The starting design was a 117-residue nanobody against an EfeO-type cupredoxin-like domain-containing protein from a Thermoleophilaceae bacterium. All structures and effects here came from comparing computed models, with nothing measured.

Target: MPLQITGVITDRSVTISPDGFGAGPVVITIANETKDSHTLTLEGPRVSERVGPINPADTAAIQKTLPEGEYTVTTATANDEGDIDPGKIKVGPERESGSGELLLP

Starting nanobody: QVQLQESGGGLVEAGGSLRLSCLGSGLISSLFKMGWFRQAPGKEREFVASIIIEYGRTNYADSVKGRFTISRDNAKNTVYLQMSSLKPEDTAVYYCAGRAEGKPRVWGQGTQVTVSS

Predicted structure:
């Protein structure tokens, strides 16, 4: 079961929450809170995933299995405007499989 | 501090080629992105091309796609802009720029490119 992660493009930075987790499948849902359309790129040692353009007030998602490593999330407008800082994600050792078991006393 | 120095500008005929260089010095390891912008007389500065330092991913303005190529020589801390199929509309002062997290862009002094018709 993929880990659900939220990304937000603001006028100052890309924020990722949570920004630290174990390796495995993820869904990163990105909301654009700026007035410009952005293309967002997730990059790491063996990963390059791009989504967008994401229009103002809209969302998009990246579905990917992330191996252990450090990842950078950058954005660009068509004219590469703005000084939006990249987001950072630290992916640690592989997660234990999500439990399929419901509450066990 | 990061300092950027452009070179390679000049006068060239339409359809010609020119290569600009941007030499970085100082705390250049702090940069995550470098790029080129240009400003024609009476116009606002506009984006031309960029490169993400760590991964080498490039981005281009639509007006230059297929004609310009940005590249980087990691060993020399130098970013290049190879310009081909130049048009009079490409006439501008070209600026190198660098970007570090949490800091404003750093700009070079600019180099003039003039494309004669």
């Amino acid at each position: 079961m993929p880990l659900q992660i939220t990304g937000v493009i603001t006028d100052r930075s890309v924020t990722i929450s949570p920004d630290g987790f174990g390796a495995g499948p993820v869904v990163i849902t990105i909301a654009n809170e700026t007035k410009d359309s952005h293309t967002l790129t997730l990059e790491g040692p063996r990963v390059s995933e791009r989504v967008g353009p994401i229009n103002p007030a809209d969302t998009a998602a990246i579905q990917k299995t992330l191996p252990e490593g450090e990842y950078t999330v950058t954005t660009a407008t068509a004219n590469d405007e703005g000084d939006i800082d990249p987001g950072k994600i630290k992916v640690g050792p592989e997660r234990e499989s999500g439990s399929g078991e419901l509450l066990l006393p | 501090q990061v300092q950027l120095q452009e070179s390679g500008g000049g006068l060239v005929e339409a359809g010609g080629s020119l290569r600009l260089s941007c030499l970085g010095s100082g705390l250049i390891s702090s940069l995550f992105k470098m790029g080129w912008f240009r400003q024609a007389p009476g116009k606002e500065r506009e984006f031309v091309a960029s490169i993400i330092i760590e991964y080498g991913r490039t981005n281009y303005a639509d007006s230059v796609k297929g004609r310009f190529t940005i590249s980087r020589d990691n060993a020399k801390n130098t970013v290049y802009l190879q310009m081909s199929s130049l048009k009079p509309e490409d006439t501008a002062v070209y600026y190198c720029a660098g970007r570090a997290e949490g800091k404003p862009r750093v700009w070079g002094q600019g180099t003039q490119v003039t494309v004669s018709s």

Numbering is sequential along each chain, not an antibody scheme. The nanobody's CDR2 lay against the target strands carrying Glu43 and Thr74. Its Lys33, Phe47 and CDR3 met an acidic target loop running from Ala78 to Pro86. Each step changed nanobody residues in the reference, meaning the best design so far.

Step 1 changed arginine 57 to leucine, glutamate 101 to phenylalanine and glycine 102 to leucine. Arg57 and Glu101 had formed salt bridges with target Glu43 and Lys88, and the Gly102 backbone had hydrogen-bonded to target Asp85. Predicted binding dropped sharply. No reliable pose emerged, though replacing charge pairs with hydrophobic groups was a plausible cause.

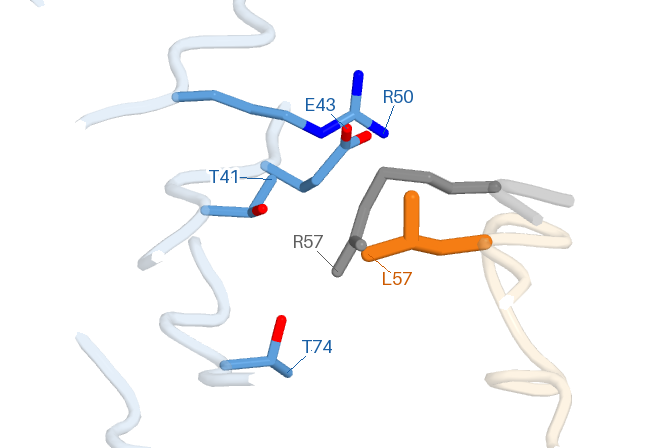
Arginine 57 to leucine, with the old side chain gray, the new one orange, and target Thr41, Glu43, Arg50 and Thr74 blue. Only one of the repeated predictions is pictured each time, with dashes for its possible hydrogen bonds; some don't hold up in repeat predictions, and the text doesn't count them.

Step 2 combined phenylalanine 32 to tyrosine, isoleucine 52 to valine and arginine 57 to leucine. Phe32 had rested on target Pro86, while Ile52 had grazed target Glu43 and Thr74, both partners of Arg57. Modelled binding shifted very unfavorably. The placement was uncertain, and no single change could be blamed.

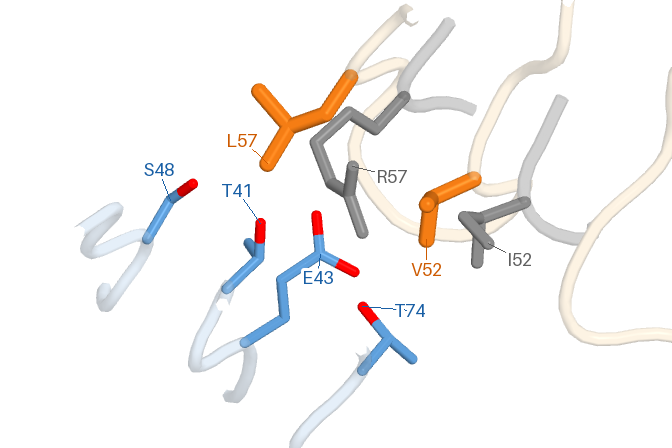
Arginine 57 to leucine and isoleucine 52 to valine, near target Thr41, Glu43, Ser48 and Thr74.

Step 3 tried phenylalanine 32 to histidine, alanine 100 to threonine and arginine 105 to serine. Phe32 had covered target Pro86, Ala100 had brushed target Asp85, and Arg105 had held target Gly82 and Asp83. The set appeared to compromise predicted binding. There was no dependable pose to explain why.

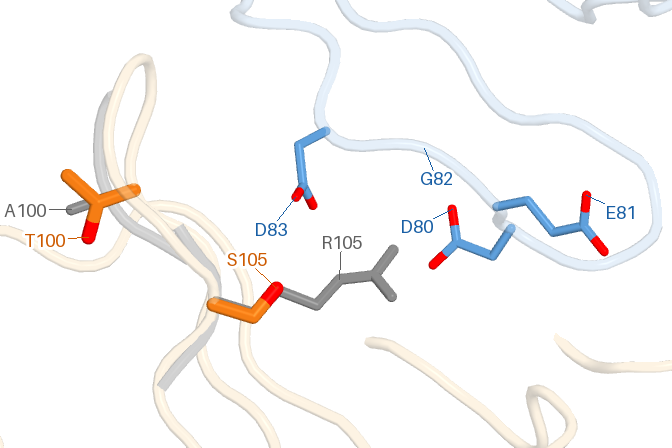
Arginine 105 to serine and alanine 100 to threonine, overlaid on the reference pose by target Asp80 to Asp83.

Step 4 changed only arginine 57 to tyrosine, in CDR2. The arginine had lain against target Thr41, paired with target Glu43 and hydrogen-bonded to target Thr74. The variant was predicted to associate far less readily than the reference. It could not be placed confidently, and a rigid, bulky ring may have fitted these polar strands poorly.

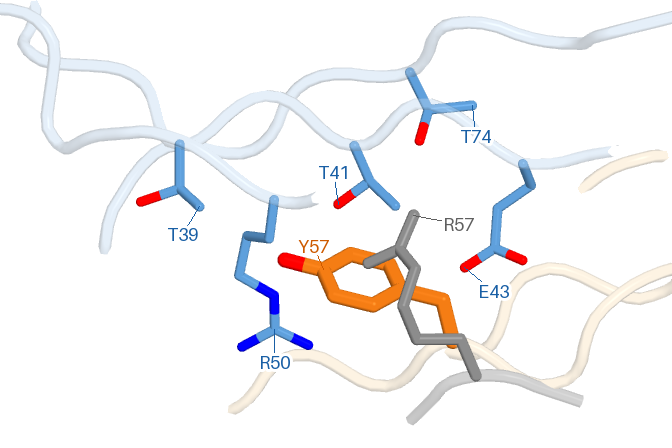
Arginine 57 to tyrosine, among target Thr39, Thr41, Glu43, Arg50 and Thr74.

Step 5 changed phenylalanine 32 to leucine, at the CDR1 contact with target Pro86. Binding fell steeply in the model, with no settled pose. Aromatic faces stack well on proline rings, so hydrophobicity alone was probably not enough here.

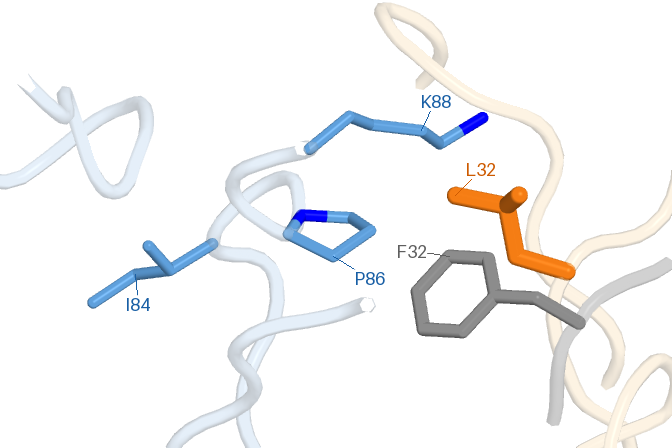
Phenylalanine 32 to leucine, beside target Ile84, Pro86 and Lys88.

Step 6 changed isoleucine 52 to proline, where contact with target Glu43 and Thr74 had been marginal. Computed binding moved strongly in the unfavorable direction. No clear pose resulted. Proline restricts the backbone and removes its amide hydrogen, so it may have distorted CDR2.

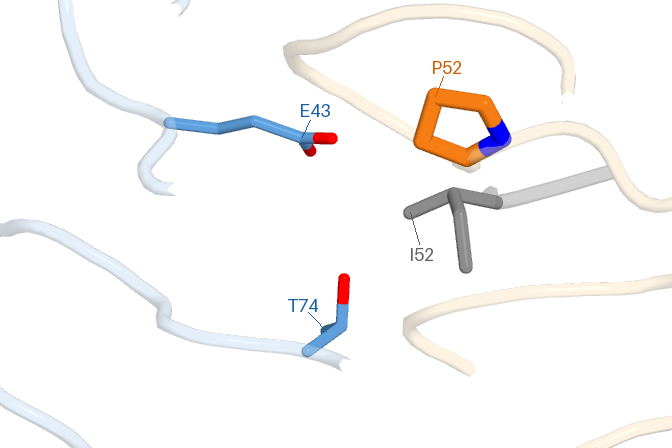
Isoleucine 52 to proline, near target Glu43 and Thr74.

Step 7 changed arginine 99 to glycine, at a CDR3 position that had formed salt bridges with target Asp83 and Asp85. This appeared to damage predicted binding severely. The pose was unresolved, but removing the whole side chain could have both left a gap and loosened CDR3.

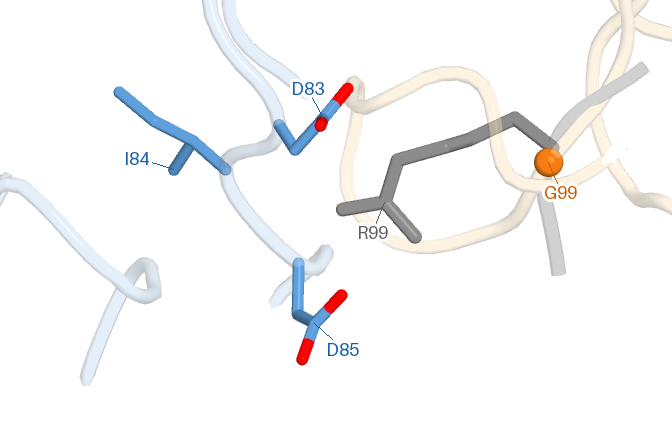
Arginine 99 to glycine, overlaid on the reference pose by target Asp83, Ile84 and Asp85.

Step 8 changed phenylalanine 32 to proline, again opposite target Pro86. The modelled variant associated much less readily and had no trustworthy placement. As with leucine, losing the aromatic ring was a likely cause, perhaps compounded by strain in CDR1.

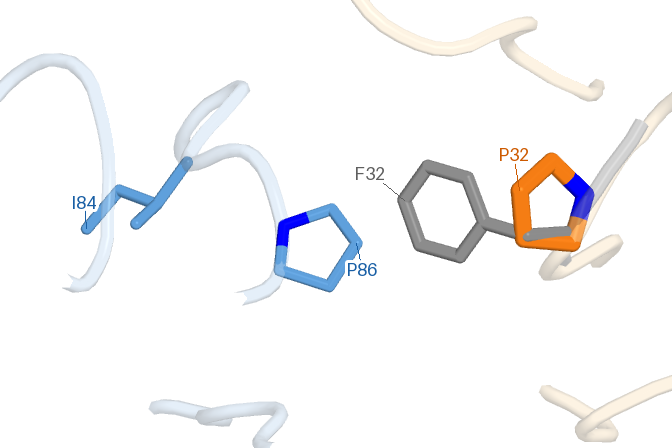
Phenylalanine 32 to proline, overlaid on the reference pose by target Ile84 and Pro86.

Step 9 made three changes: tyrosine 55 to lysine, proline 104 to asparagine and arginine 105 to leucine. Tyr55 had lain over target Glu43 and Gly44, Pro104 had lacked a consistent partner, and Arg105 had paired with target Asp83. Predicted binding dropped. Without a firm pose, the lost ring and the lost charge pair were both suspects.

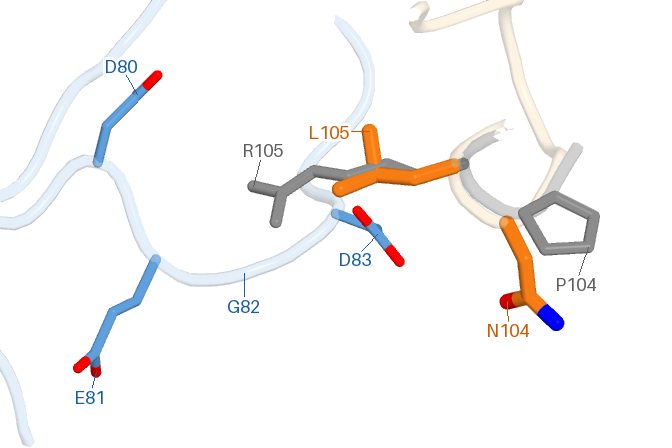
Arginine 105 to leucine and proline 104 to asparagine, overlaid on the reference pose by target Asp80 to Asp83.

Step 10 combined phenylalanine 32 to leucine, isoleucine 52 to serine and glutamate 101 to arginine. Phe32 and Glu101 had shared target Pro86, Glu101 had paired with target Lys88, and Ile52 had skimmed the target strands. The computed shift in binding was large and unfavorable, and the pose uncertain. Leu32 had already been costly alone, and Arg101 may have added repulsion from target Lys88.

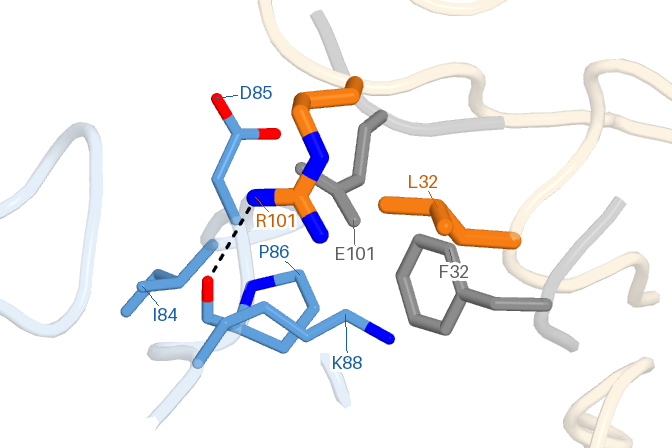
Glutamate 101 to arginine and phenylalanine 32 to leucine, near target Ile84, Asp85, Pro86 and Lys88.

Step 11 tried glutamate 54 to leucine, asparagine 59 to glycine and arginine 105 to asparagine. Glu54 had lightly touched target Thr72, Asn59 had grazed target Ala76, Thr77 and Asp80, and Arg105 had engaged target Gly82 and Asp83. Predicted binding appeared badly compromised. No pose was convincing, though Arg105 had the most substantial contacts to lose.

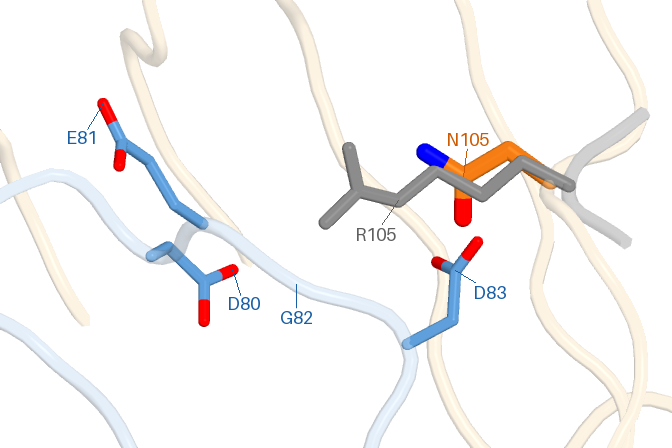
Arginine 105 to asparagine, overlaid on the reference pose by target Asp80 to Asp83.

Step 12 changed arginine 57 to proline, asparagine 59 to arginine and arginine 105 to lysine. The original arginines had paired with target Glu43 and Asp83, while Asn59 had made only glancing contact. The variant was expected to associate less readily. Keeping a positive charge at 105 did not rescue the combination, and the uncertain pose left the cause open.

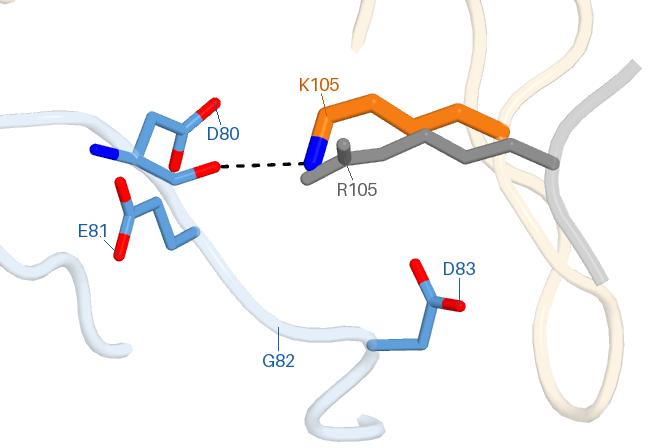
Arginine 105 to lysine, beside target Asp80, Glu81, Gly82 and Asp83.

Step 13 combined isoleucine 52 to leucine, glutamate 54 to lysine and arginine 99 to phenylalanine. Ile52 and Glu54 had scarcely reached the target strands, whereas Arg99 had bridged target Asp83 and Asp85. Predicted binding rose, and this variant replaced the starting design as the reference.

Leu52 now packed against target Thr74, and Lys54 formed a salt bridge with target Glu70. Phe99 only brushed target Gly82 and Asp83. Nearby, Tyr55 reached target Pro45, and Arg57 traded its side-chain contacts with target Glu43 and Thr74 for a backbone hydrogen bond to that glutamate and a hydrogen bond to target Ser48. Better packing and charge matching in CDR2 probably outweighed the lost salt bridges, although no change was tested alone.

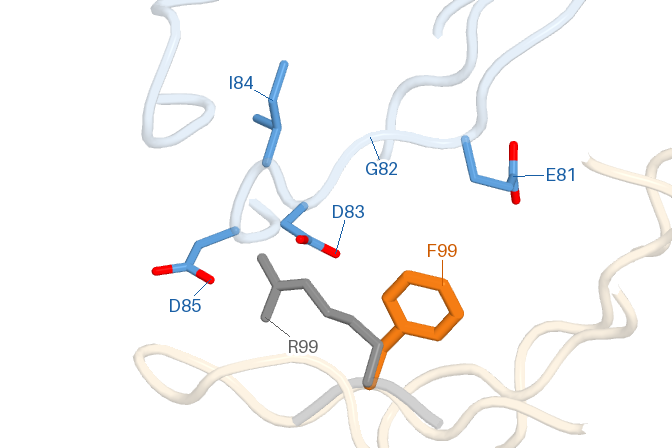
Arginine 99 to phenylalanine, along target Glu81 to Asp85.

Step 14 changed lysine 54 to asparagine, asparagine 59 to serine and alanine 100 to leucine. Lys54 had paired with target Glu70, while Asn59 and Ala100 had grazed target Arg50 and Asp85. Modelled binding took a large turn for the worse, with no reliable pose. The missing salt bridge or crowding by Leu100 could have contributed.

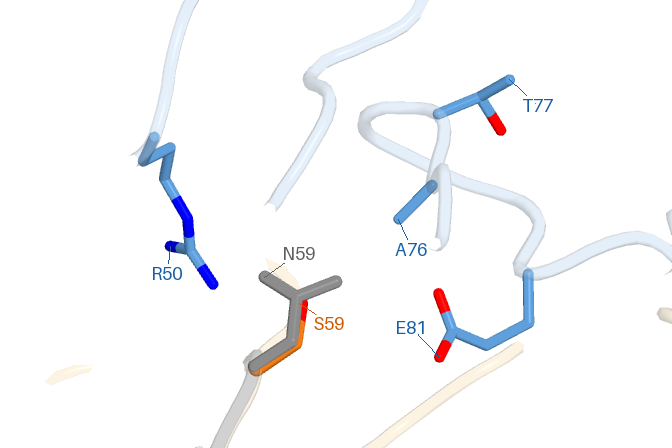
Asparagine 59 to serine, overlaid on the reference pose by target Arg50, Ala76, Thr77 and Glu81.

Step 15 tried isoleucine 28 to threonine, phenylalanine 99 to arginine and glutamate 101 to phenylalanine. Ile28 had lacked a stable contact, Phe99 had skimmed the acidic loop, and Glu101 had touched target Pro86 and paired with target Lys88. The set appeared to weaken predicted binding.

Thr28 remained unengaged. Arg99 regained its salt bridge with target Asp85, but Arg105 lost its own with target Asp83. Phe101 lay against target Pro86 and Lys88 with no charge to offer the lysine. The restored pairing apparently did not repay those losses.

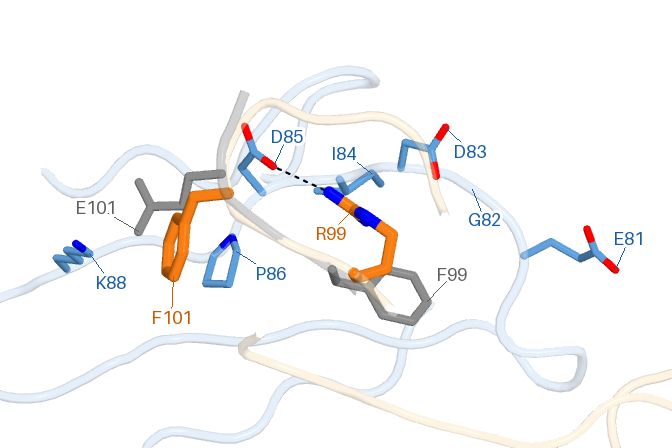
Glutamate 101 to phenylalanine and phenylalanine 99 to arginine, along target Glu81 to Pro86 and Lys88.

Step 16 changed just arginine 105 to leucine. The arginine had hydrogen-bonded to the target Gly82 backbone and paired with target Asp83. In the model, the variant associated far less readily and found no definite pose. Leucine's side chain can supply neither interaction, which suggested that the acidic loop needed a positively charged hydrogen-bond donor here.

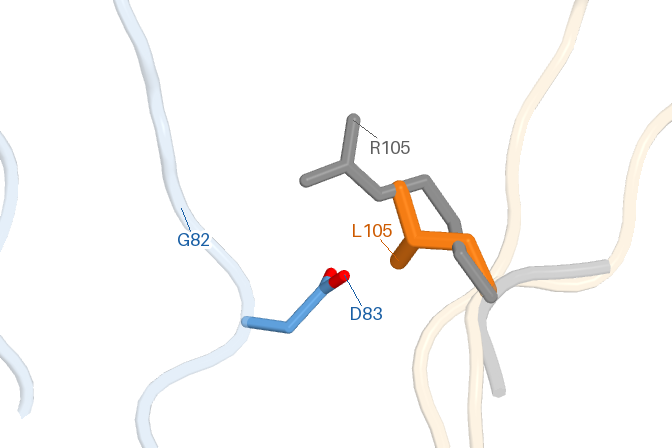
Arginine 105 to leucine, overlaid on the reference pose by target Gly82 and Asp83.

Step 17 changed serine 50 to asparagine, in CDR2. Ser50 had hydrogen-bonded to target Asp80 in the starting design but had no lasting contact in the current reference. Predicted binding rose sharply, and the change was carried forward.

Asn50 hydrogen-bonded to target Asp80, and framework Phe47 gained a backbone hydrogen bond to target Asn79. The longer amide probably spanned a gap that serine no longer could, helping to seat the target loop against the framework.

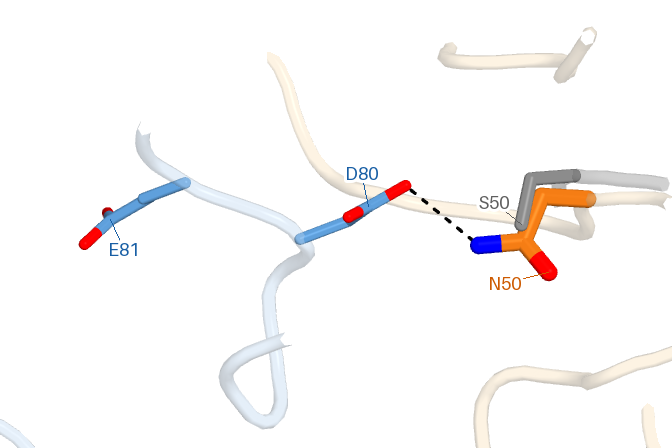
Serine 50 to asparagine, beside target Asp80 and Glu81.

Step 18 combined asparagine 50 to serine, tyrosine 55 to phenylalanine and glycine 56 to aspartate. Asn50 had held target Asp80, and the Gly56 backbone had bonded to target Glu43. Tyr55 had covered target Glu43 to Pro45 and hydrogen-bonded to the target Glu70 backbone. Together the changes shifted computed binding very unfavorably.

Phe55 kept the packing but lacked the hydroxyl's bond, and Asp56 made no steady contact, perhaps repelled by target Glu43. Ser50, Lys33 and Phe47 now engaged target Glu81, while Lys33 lost target Asp80 and Phe47 lost target Asn79. The acidic loop seemed to have slipped, though the damage could not be divided among the changes.

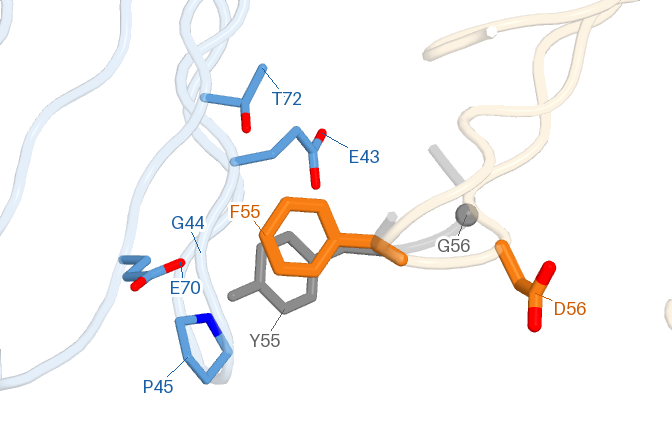
Tyrosine 55 to phenylalanine and glycine 56 to aspartate, near target Glu43, Gly44, Pro45, Glu70 and Thr72.

Step 19 changed arginine 57 to threonine. In this reference, Arg57 had bonded to target Ser48 and, through its backbone, to target Glu43, but it had also pressed against the like-charged target Arg50. The change appeared to boost predicted binding and was kept.

Thr57 preserved those hydrogen bonds and added side-chain bonding and packing with target Glu43. Framework Arg45 also gained a backbone hydrogen bond to target Asn79. A small hydroxyl-bearing residue probably relieved the repulsion while fitting the polar strands better than tyrosine had in the starting design.

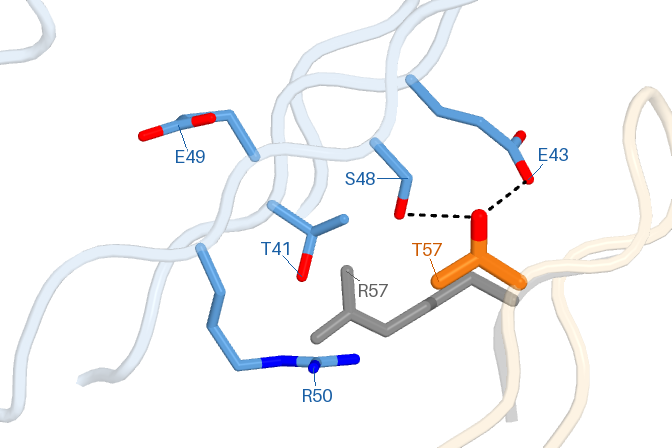
Arginine 57 to threonine, among target Thr41, Glu43, Ser48, Glu49 and Arg50.

That variant was the best overall, with a confidently modelled interface and far better predicted binding than the start. It carried Asn50, Leu52, Lys54, Thr57 and Phe99.

Final nanobody: QVQLQESGGGLVEAGGSLRLSCLGSGLISSLFKMGWFRQAPGKEREFVANILIKYGTTNYADSVKGRFTISRDNAKNTVYLQMSSLKPEDTAVYYCAGFAEGKPRVWGQGTQVTVSS

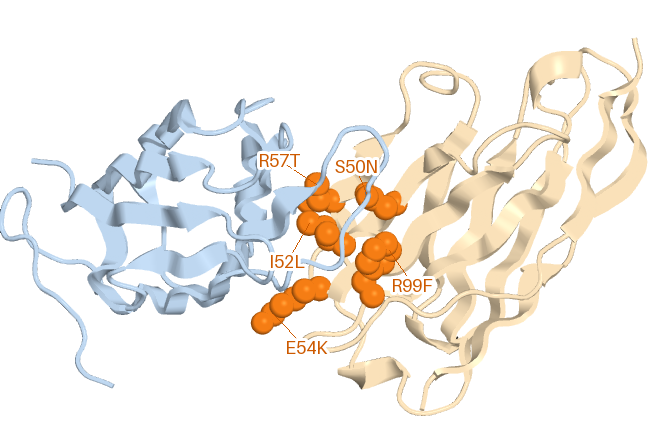
The final complex, with the target pale blue, the nanobody pale orange and side chains differing from the start as orange spheres.

Against the target's acidic loop, the predictions favored positive charges and hydrogen-bond donors of the appropriate reach: Lys33 and Asn50 for target Asp80, and Arg105 for target Gly82 and Asp83. Asn50 and Arg105 both had support from single changes. At the loop's end, they favored aromatic Phe32 on target Pro86 and, on evidence from combined changes, acidic Glu101 opposite target Lys88.

Along the strands, they favored a close-fitting CDR2: hydrophobic Leu52 on target Thr74, basic Lys54 by target Glu70, Tyr55 over target Glu43 to Pro45, and Gly56 and small, polar Thr57 bonding to target Glu43. Of these, only Thr57 was isolated as a gain.

The predictions disfavored leucine or proline at nanobody position 32, proline at 52, tyrosine at 57, glycine at 99 and leucine at 105. Positive charge was not favored everywhere on this acidic surface, since the best design did without both Arg99 and the Arg57 that had come to face target Arg50.